# Mutating a minibinder against a PAC domain-containing protein

The target is a PAC domain-containing protein from the Bacteroidota/Chlorobiota group.

Target sequence: MKIEISNGELVDKWTIVTIKLERIEDDAALENIRRESNLLTEGIQHLKVSNDLIGKLLEINIALWDVEDTLREMEGKQEFGEEFINTARSVYLLNDDRARIKKEINEQTNSLLVEEKSYKEYEVK

Starting binder: SAEEIIDKILDLRDEIIKLAGDNSVILFILKQIFQRVKKQADKRSDPRAEKKLEILLAEAEALLKRAKKMAKEEKKQ

This is the structural model for those sequences.
């Protein structure tokens, strides 16, 4: 059985892998990430997706990565004040933007599957 | 050496740009590779930089192969 995902979801995963390639230092993890990157690239390489939409999705995912790092730092220092709350609330806004861009990618590339569900908030450990 | 590896990557960049045309996926990957090359070039006294540059060279070679394949597919239309 083969499960298909939308073009927007493919490009989304691809931008996340791009961030990992830039930021992760562990050589063993990087080898696995490069393998995933190659597979995702094969899935999207013929899509007529604009640089603008790719760039916007990358920016959103970078912001989400940075928000998660910021929340982890505050958790480690046990700083749960107004800045923590505002940072955590930004996750909803960023995920709404992420979903909107993925939908635009689906529309631009005539995707067979379209993501219709709202996203859950990222949990802080 | 790190300098020799960087020179090879620069040669591949020029060829990839020619083959990519306006393919946004190929050009995006190339941009990301070169951002990482610049980071390692700034640290080239670090012995780990040469290993990372070798990996980036392999990534650039794979991208060139991809660009060649896609350019060939366009000509068949």
């Amino acid at each position: 059985m083969k499960i298909e995902i939308s073009n927007g979801e493919l490009v989304d995963k691809w931008t996340i892998v791009t961030i990992k390639l830039e930021r992760i230092e562990d050589d063993a993890a990087l080898e696995n990430i490069r393998r995933e990157s190659n597979l995702l690239t094969e899935g999207i390489q013929h899509l007529k997706v604009s640089n603008d939409l790719i760039g916007k999705l990358l920016e959103i995912n970078i912001a989400l990565w940075d928000v998660e790092d910021t929340l982890r730092e505050m958790e480690g220092k046990q700083e749960f004040g107004e800045e923590f709350i505002n940072t955590a609330r930004s996750v909803y806004l960023l995920n709404d933007d992420r979903a909107r861009i993925k939908k635009e990618i689906n529309e631009q590339t005539n995707s067979l599957l379209v993501e219709e569900k709202s996203y859950k908030e990222y949990e802080v450990k | 050496s790190a300098e020799e590896i960087i020179d090879k990557i620069l040669d591949l960049r020029d060829e990839i740009i020619k083959l990519a045309g306006d393919n946004s996926v190929i050009l995006f990957i190339l941009k990301q590779i070169f951002q990482r090359v610049k980071k390692q070039a700034d640290k080239r006294s670090d012995p780990r930089a040469e290993k990372k540059l070798e990996i980036l060279l392999a990534e650039a070679e794979a991208l060139l192969k991809r660009a060649k394949k896609m350019a060939k597919e366009e000509k068949k239309q």

All structures and binding effects here are computed predictions, and none has been measured.

## Binder helices 2 and 3

Q: Binder Val25 packs against target Trp14, Ile44 and Gln45, and Glu59 against target Arg34. With Val25Ile+Glu59Gln, should we expect improvement?

A: No, expect a decline, so the starting design remains the current lead. Ile25 meets target Ile54, Gln59 hydrogen-bonds to target Ser37, and the binder shifts, losing backbone hydrogen bonds from Asn23 and Ser24. The larger isoleucine may fit poorly, though either mutation could be responsible.

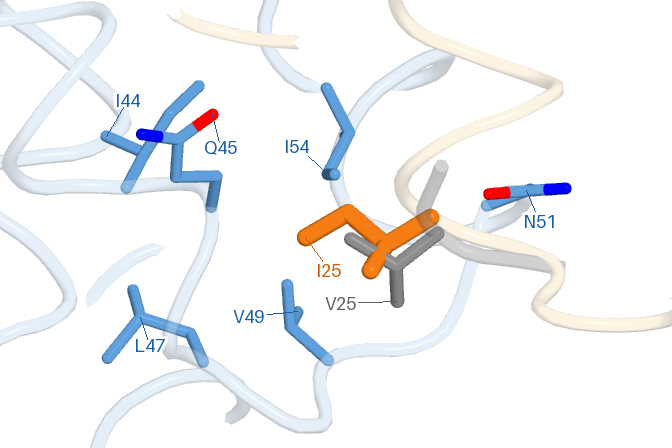
Val25Ile near target Ile44, Gln45 and Ile54, with the old binder overlaid on the new pose (old side chain gray, new orange, target blue). In every panel, a dashed line is a polar contact in that particular model; the description keeps to bonds found in a majority of the models.

Q: Binder Asn23 hydrogen-bonds to the backbone of target Gln45, while Met70 lies against target Gln45 and His46. Verdict on Asn23Leu+Met70Gln?

A: Predicted to be detrimental. Gln70 hydrogen-bonds to target His46, but Leu23 finds no stable partner. Leucine's side chain cannot hydrogen-bond, which may explain the loss.

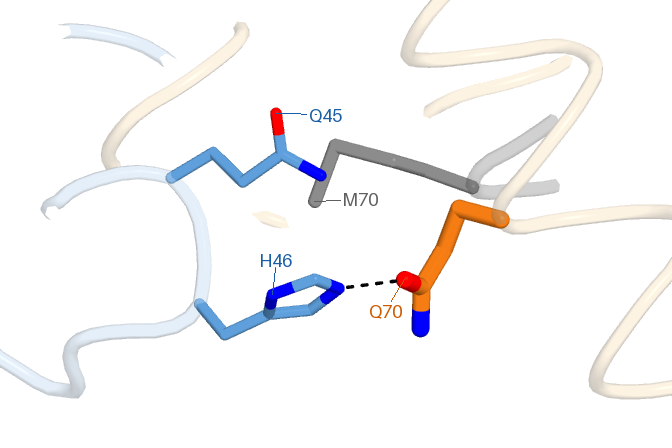
Met70Gln beside target Gln45 and His46.

Q: Binder Ser24 hydrogen-bonds to the backbone of target Val49. Arg66 rests on target Thr41 and Gln45, hydrogen-bonding to the latter. Where does Ser24Thr+Arg66Tyr land relative to the current lead?

A: On par, in the prediction. Thr24 loses its bond, while Tyr66 covers target Thr41, Glu42 and Gln45 and bonds to the Asn38 backbone. Gains and losses may cancel.

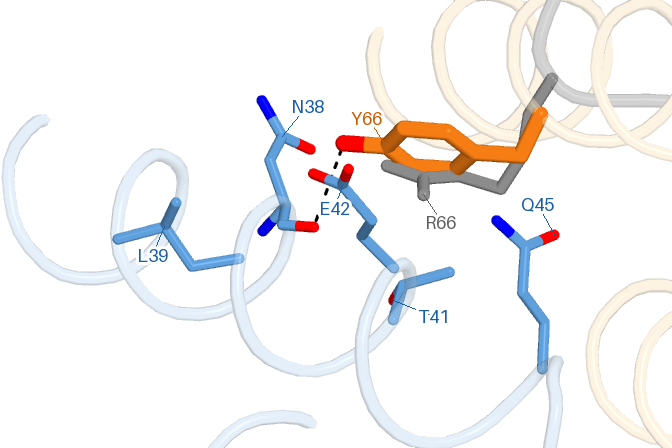
Arg66Tyr among target Asn38, Thr41, Glu42 and Gln45.

Q: Binder Met70 contacts target Gln45 and His46. Any binding penalty from Met70Phe?

A: None is predicted, and no bonus either. Phe70 makes no lasting contact, suggesting that methionine's packing contributes little.

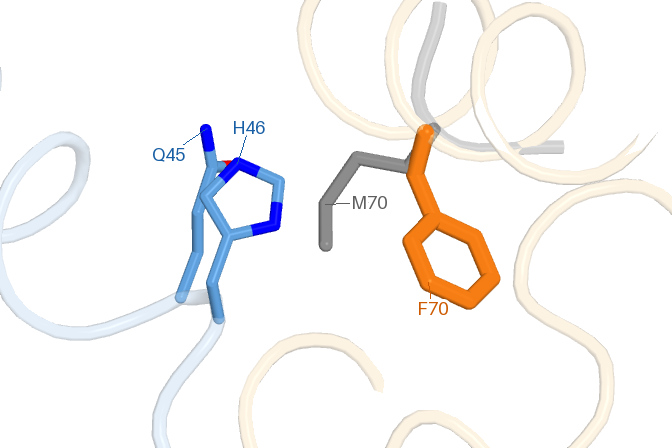
Met70Phe with target Gln45 and His46.

## Around target Trp14 and Glu22

Q: Binder Ile29 sits against target Trp14 and Thr41, and Arg36 against target Glu22. Is Ile29Leu+Arg36His a stronger binder, a weaker one, or unchanged?

A: Much weaker, as modelled, with no reliable placement on the target. Leucine branches differently and histidine is shorter and mostly uncharged, but we cannot tell which matters.

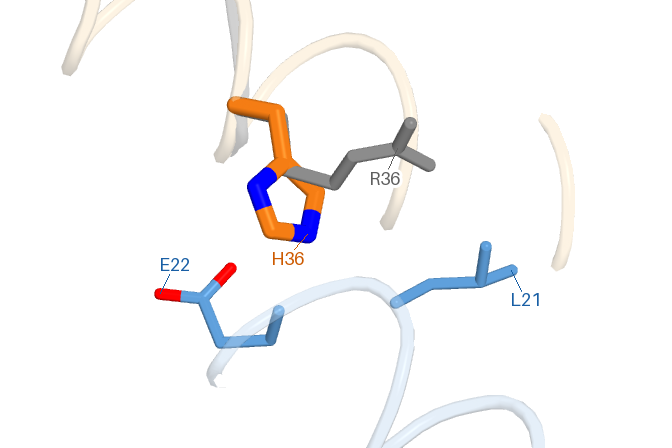
Arg36His near target Leu21 and Glu22, overlaid on the earlier pose.

Q: Binder Phe28 contacts target Trp14, Ile54 and Leu58, and Lys51 forms a salt bridge with target Asp27. Should we expect Phe28Met+Lys51Gln to help?

A: No, expect no meaningful change. Met28 retains target Trp14 and Ile54, while Gln51 only grazes Asp27. New hydrogen bonds from binder Ser24 to target Asn51 may compensate.

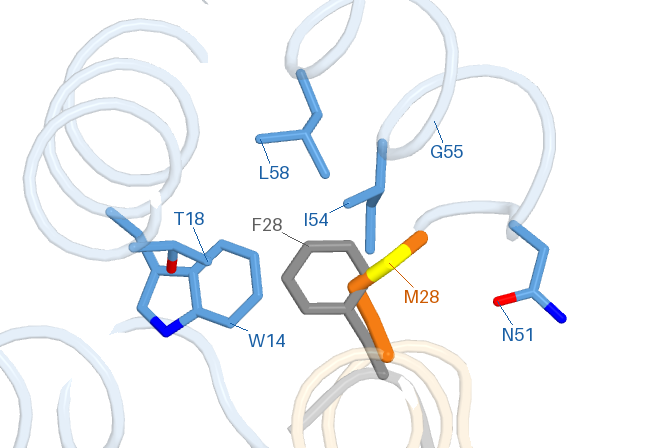
Phe28Met among target Trp14, Ile54 and Leu58.

Q: Binder Gln32 rests on target Thr18. What is the verdict on Gln32Arg?

A: Predicted to be beneficial, and this mutant becomes the current lead. Arg32 forms a salt bridge with target Glu22 and packs against Leu58. Arginine probably suits the site because it pairs a long, partly nonpolar stem with a positive tip.

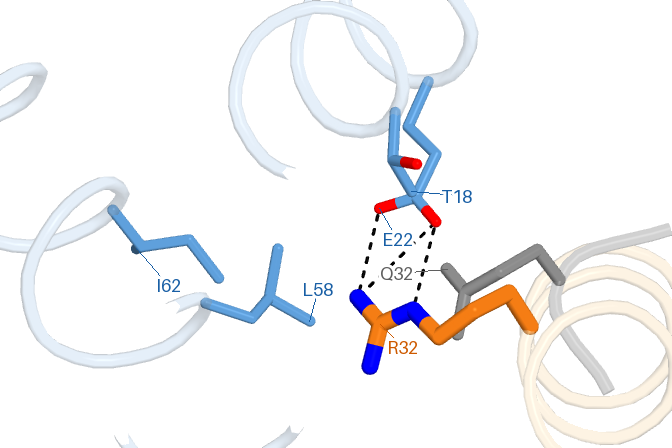
Gln32Arg with target Thr18, Glu22 and Leu58.

Q: Binder Val25 now touches target Ile44 and Gln45, and Phe28 touches target Trp14, Ile54, Gly55 and Leu58. Where does Val25Ala+Phe28Met land?

A: Far below the current lead in predicted binding, with no dependable pose. Met28 was tolerated in another background, so the smaller alanine, or trimming both hydrophobic residues together, may leave too little packing.

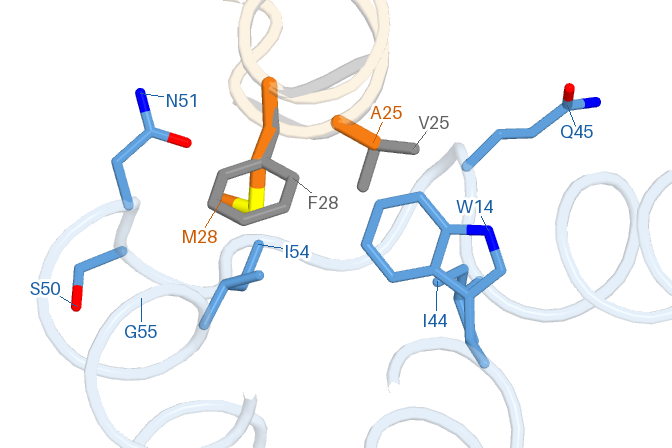
Val25Ala+Phe28Met near target Trp14, Ile44 and Ile54, overlaid on the earlier pose.

## The acidic patches at target Glu42 and Glu22

Q: Binder Arg66 contacts target Thr41, bridges to Glu42 and hydrogen-bonds to Gln45. Does Arg66Asp carry a penalty?

A: Yes, a large predicted one. Asp66 still touches target Glu42 and Gln45, but puts a negative charge beside Glu42. Since neutral tyrosine was tolerated earlier, repulsion is a likelier cause than the lost salt bridge alone.

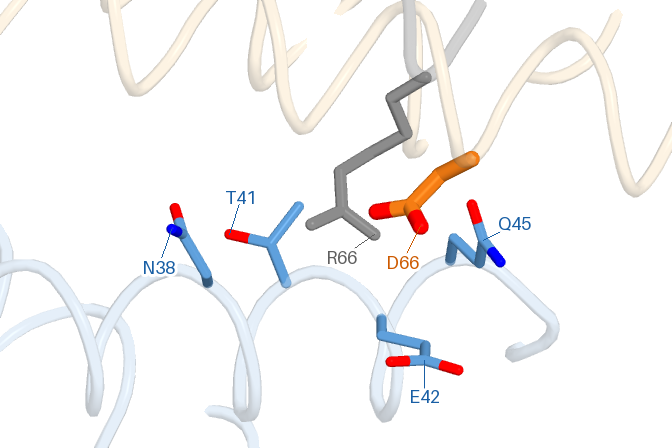
Arg66Asp beside target Thr41, Glu42 and Gln45.

Q: Binder Arg32 reaches target Glu22 and Leu58. How should we sort Arg32Lys: stronger, weaker or unchanged?

A: Weaker, by prediction. Lys32 keeps the salt bridge but packs on target Thr18 instead of Leu58. Charge alone seems insufficient, and arginine's reach and broad tip probably count too.

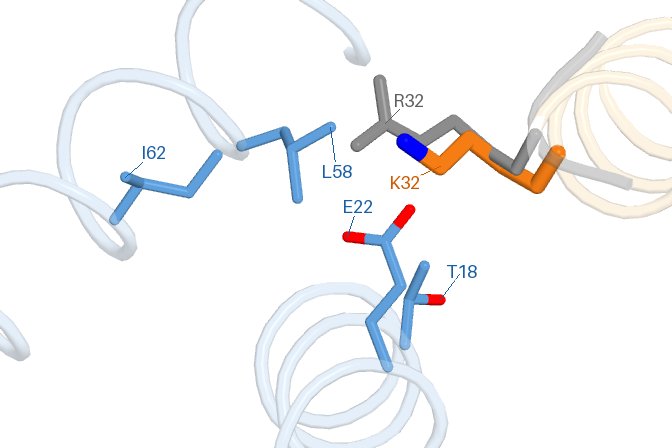
Arg32Lys with target Thr18, Glu22 and Leu58.

Q: Binder Arg66 engages target Thr41, Glu42 and Gln45, while Met70 lies on target Gln45 and His46. Should we expect improvement from Arg66Ile+Met70Tyr?

A: Yes, improvement is expected, and both mutations enter the current lead. Ile66 packs against target Thr41, Glu42 and Gln45, while Tyr70 only brushes Gln45. Binder Asn23 gains another hydrogen bond to target Gln45, and Val25 reaches target Ile54. Better seating may outweigh the lost salt bridge, though neither mutation can be credited alone.

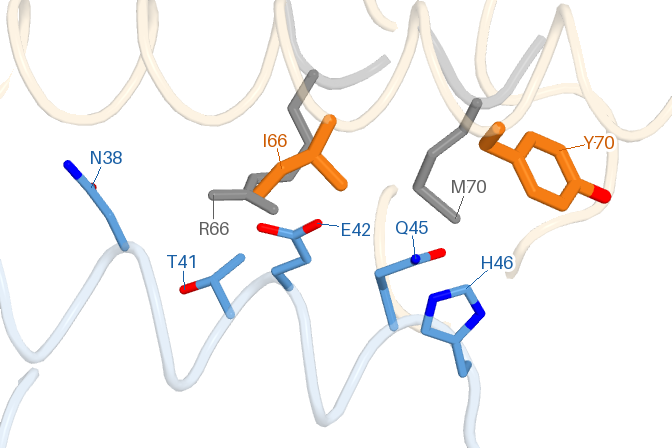
Arg66Ile+Met70Tyr along target Thr41, Glu42, Gln45 and His46.

## Around target Gln45 and Ile54

Q: Binder Phe28 now contacts target Trp14, Asn51, Ile54 and Gly55, and Lys69 pairs with target Glu42. Verdict on Phe28Met+Lys69Arg?

A: Strongly detrimental in the prediction. Arg69 preserves the salt bridge, but Met28 loses target Trp14 and Gly55. Methionine kept Trp14 when it was tolerated, so this lost packing is a plausible, unproven cause.

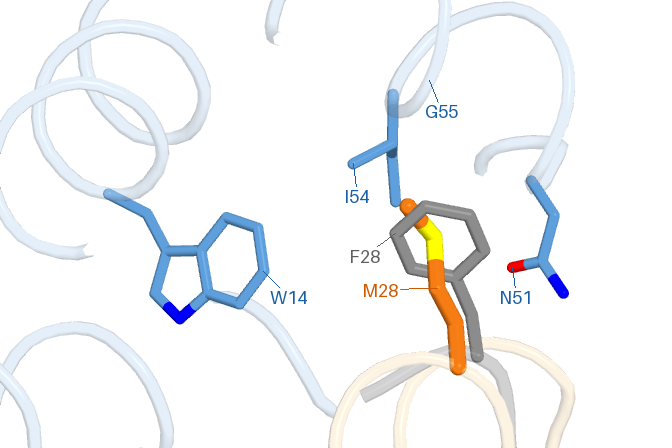
Phe28Met with target Trp14, Asn51, Ile54 and Gly55.

Q: Binder Asn23 hydrogen-bonds to both the backbone and side chain of target Gln45. Val25 nestles against target Ile44, Gln45 and Ile54. Where does Asn23Met+Val25Pro land?

A: Far below the current lead, as computed. Met23 has no settled contact and Pro25 only skims the surface. Losing polar anchoring and close packing together probably explains the drop.

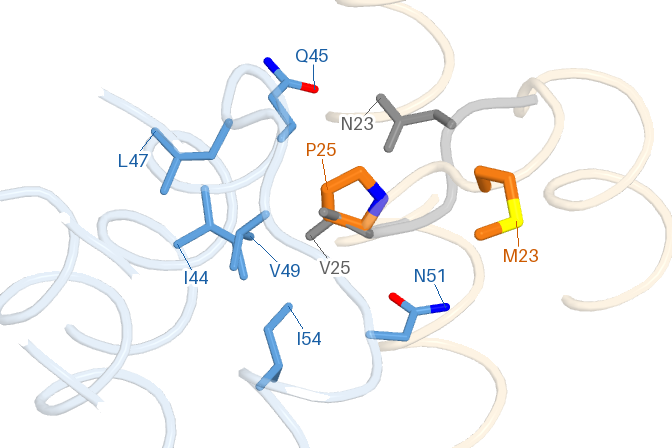
Asn23Met+Val25Pro near target Ile44, Gln45 and Ile54.

Q: Binder Ser24 lightly touches target Val49 and Asn51, and Tyr70 brushes target Gln45. Any penalty from Ser24Glu+Tyr70Asp?

A: Yes, a penalty is predicted. Both new side chains make only glancing contact, while binder Val25 loses target Ile54 and Ile29 loses target Ile44. The contacts do not show why these follow.

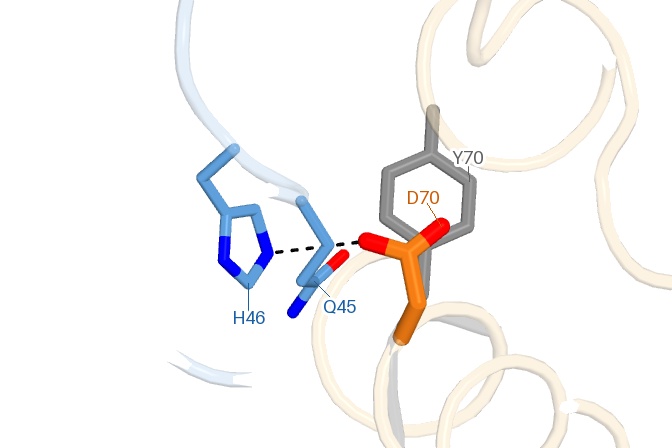
Tyr70Asp beside target Gln45 and His46.

Q: Binder Asn23 holds target Gln45 by backbone and side chain. Is Asn23Ser stronger, weaker or unchanged?

A: Much weaker in the model. Ser23 keeps only the backbone bond, and binder Val25 and Ile29 again lose target Ile54 and Ile44. Asparagine's longer amide probably helps seat the start of helix 2.

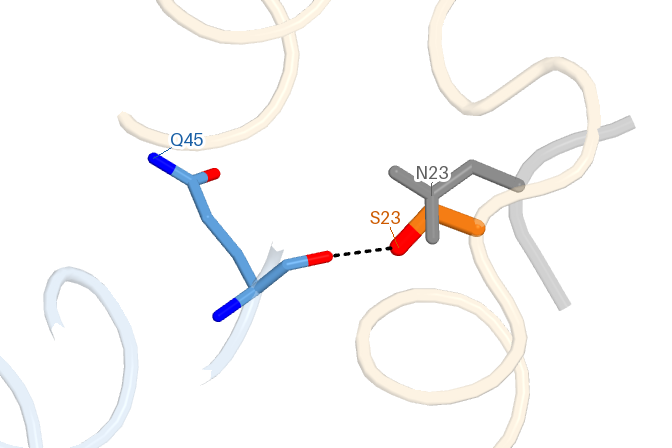
Asn23Ser beside target Gln45.

## From target Arg34 back to Trp14

Q: Binder Ile26 packs on target Gln45, and Ala62 grazes target Asn38. Should we expect Ile26Leu+Ala62Asp to improve the binder?

A: Yes, expect improvement, and both join the current lead. Leu26 stays on target Gln45, while Asp62 forms a salt bridge with target Arg34 and a hydrogen bond with Asn38. Binder Arg32 also gains target Trp14 and Thr18. An acid facing a positive partner is a likely advantage, though Leu26 may contribute.

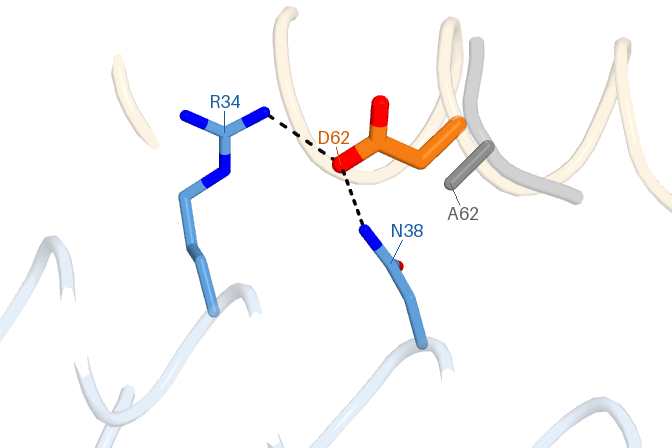
Ala62Asp with target Arg34 and Asn38.

Q: Binder Ile55 just reaches target Leu30, and Glu73 just reaches target His46. Verdict on Ile55Phe+Glu73Asp?

A: Predicted to be detrimental. Phe55 packs against target Leu21, Leu30 and Arg34, while Asp73 loses contact. Binder Asn23 gives up a hydrogen bond and Val25 leaves target Ile54, so the added bulk may unseat the distant end.

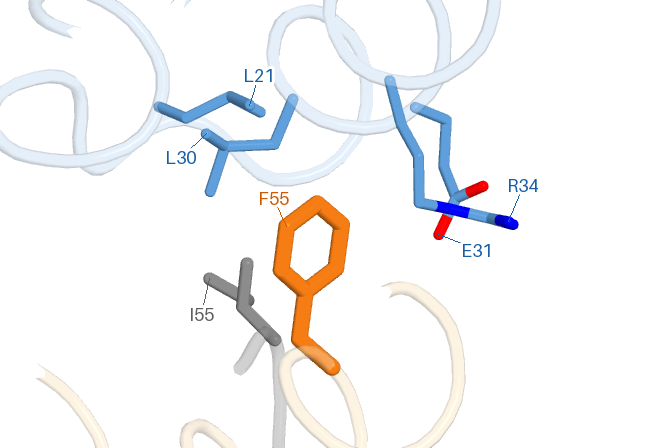
Ile55Phe among target Leu21, Leu30 and Arg34.

Q: Binder Ile29 contacts target Trp14, Thr41 and Ile44. Arg32 engages target Trp14, Thr18, Glu22 and Leu58. Where does Ile29Ala+Arg32Gln land?

A: Below the current lead in predicted binding. Ala29 scarcely reaches target Trp14, and Gln32 retains only Thr18. Both losses probably matter, and the glutamine result agrees with the earlier gain from arginine.

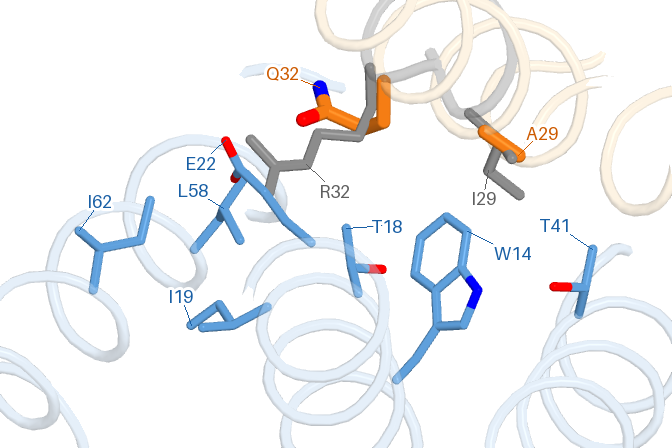
Ile29Ala+Arg32Gln near target Trp14, Thr18, Glu22 and Thr41.

## What the target wants

The best design carries Ile26Leu+Gln32Arg+Ala62Asp+Arg66Ile+Met70Tyr. It is predicted to bind far better than the start, with a confidently modelled interface.

Final binder: SAEEIIDKILDLRDEIIKLAGDNSVLLFILKRIFQRVKKQADKRSDPRAEKKLEILLAEAEDLLKIAKKYAKEEKKQ

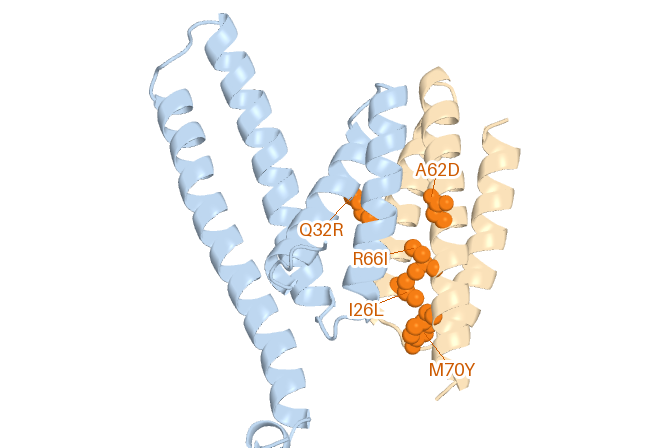
The final complex, with the target pale blue, the binder pale orange and the changed side chains as orange spheres.

The predictions favor a hydrophobic center of binder Val25, Phe28 and Ile29 against target Trp14, Ile44 and Ile54. They favor asparagine at binder position 23 to hydrogen-bond with target Gln45, and arginine at 32 to span target Glu22 and Leu58. On helix 3, the favored combination has Asp62 facing target Arg34 and Asn38, and nonpolar Ile66 over target Thr41 and Glu42, although each arrived with a second mutation. Binder position 70 appears to need little contact.

The predictions argue against a negative charge beside target Glu42, serine at binder position 23 and lysine at 32. Paired mutants also caution against reshaping the hydrophobic center or adding bulk at binder position 55.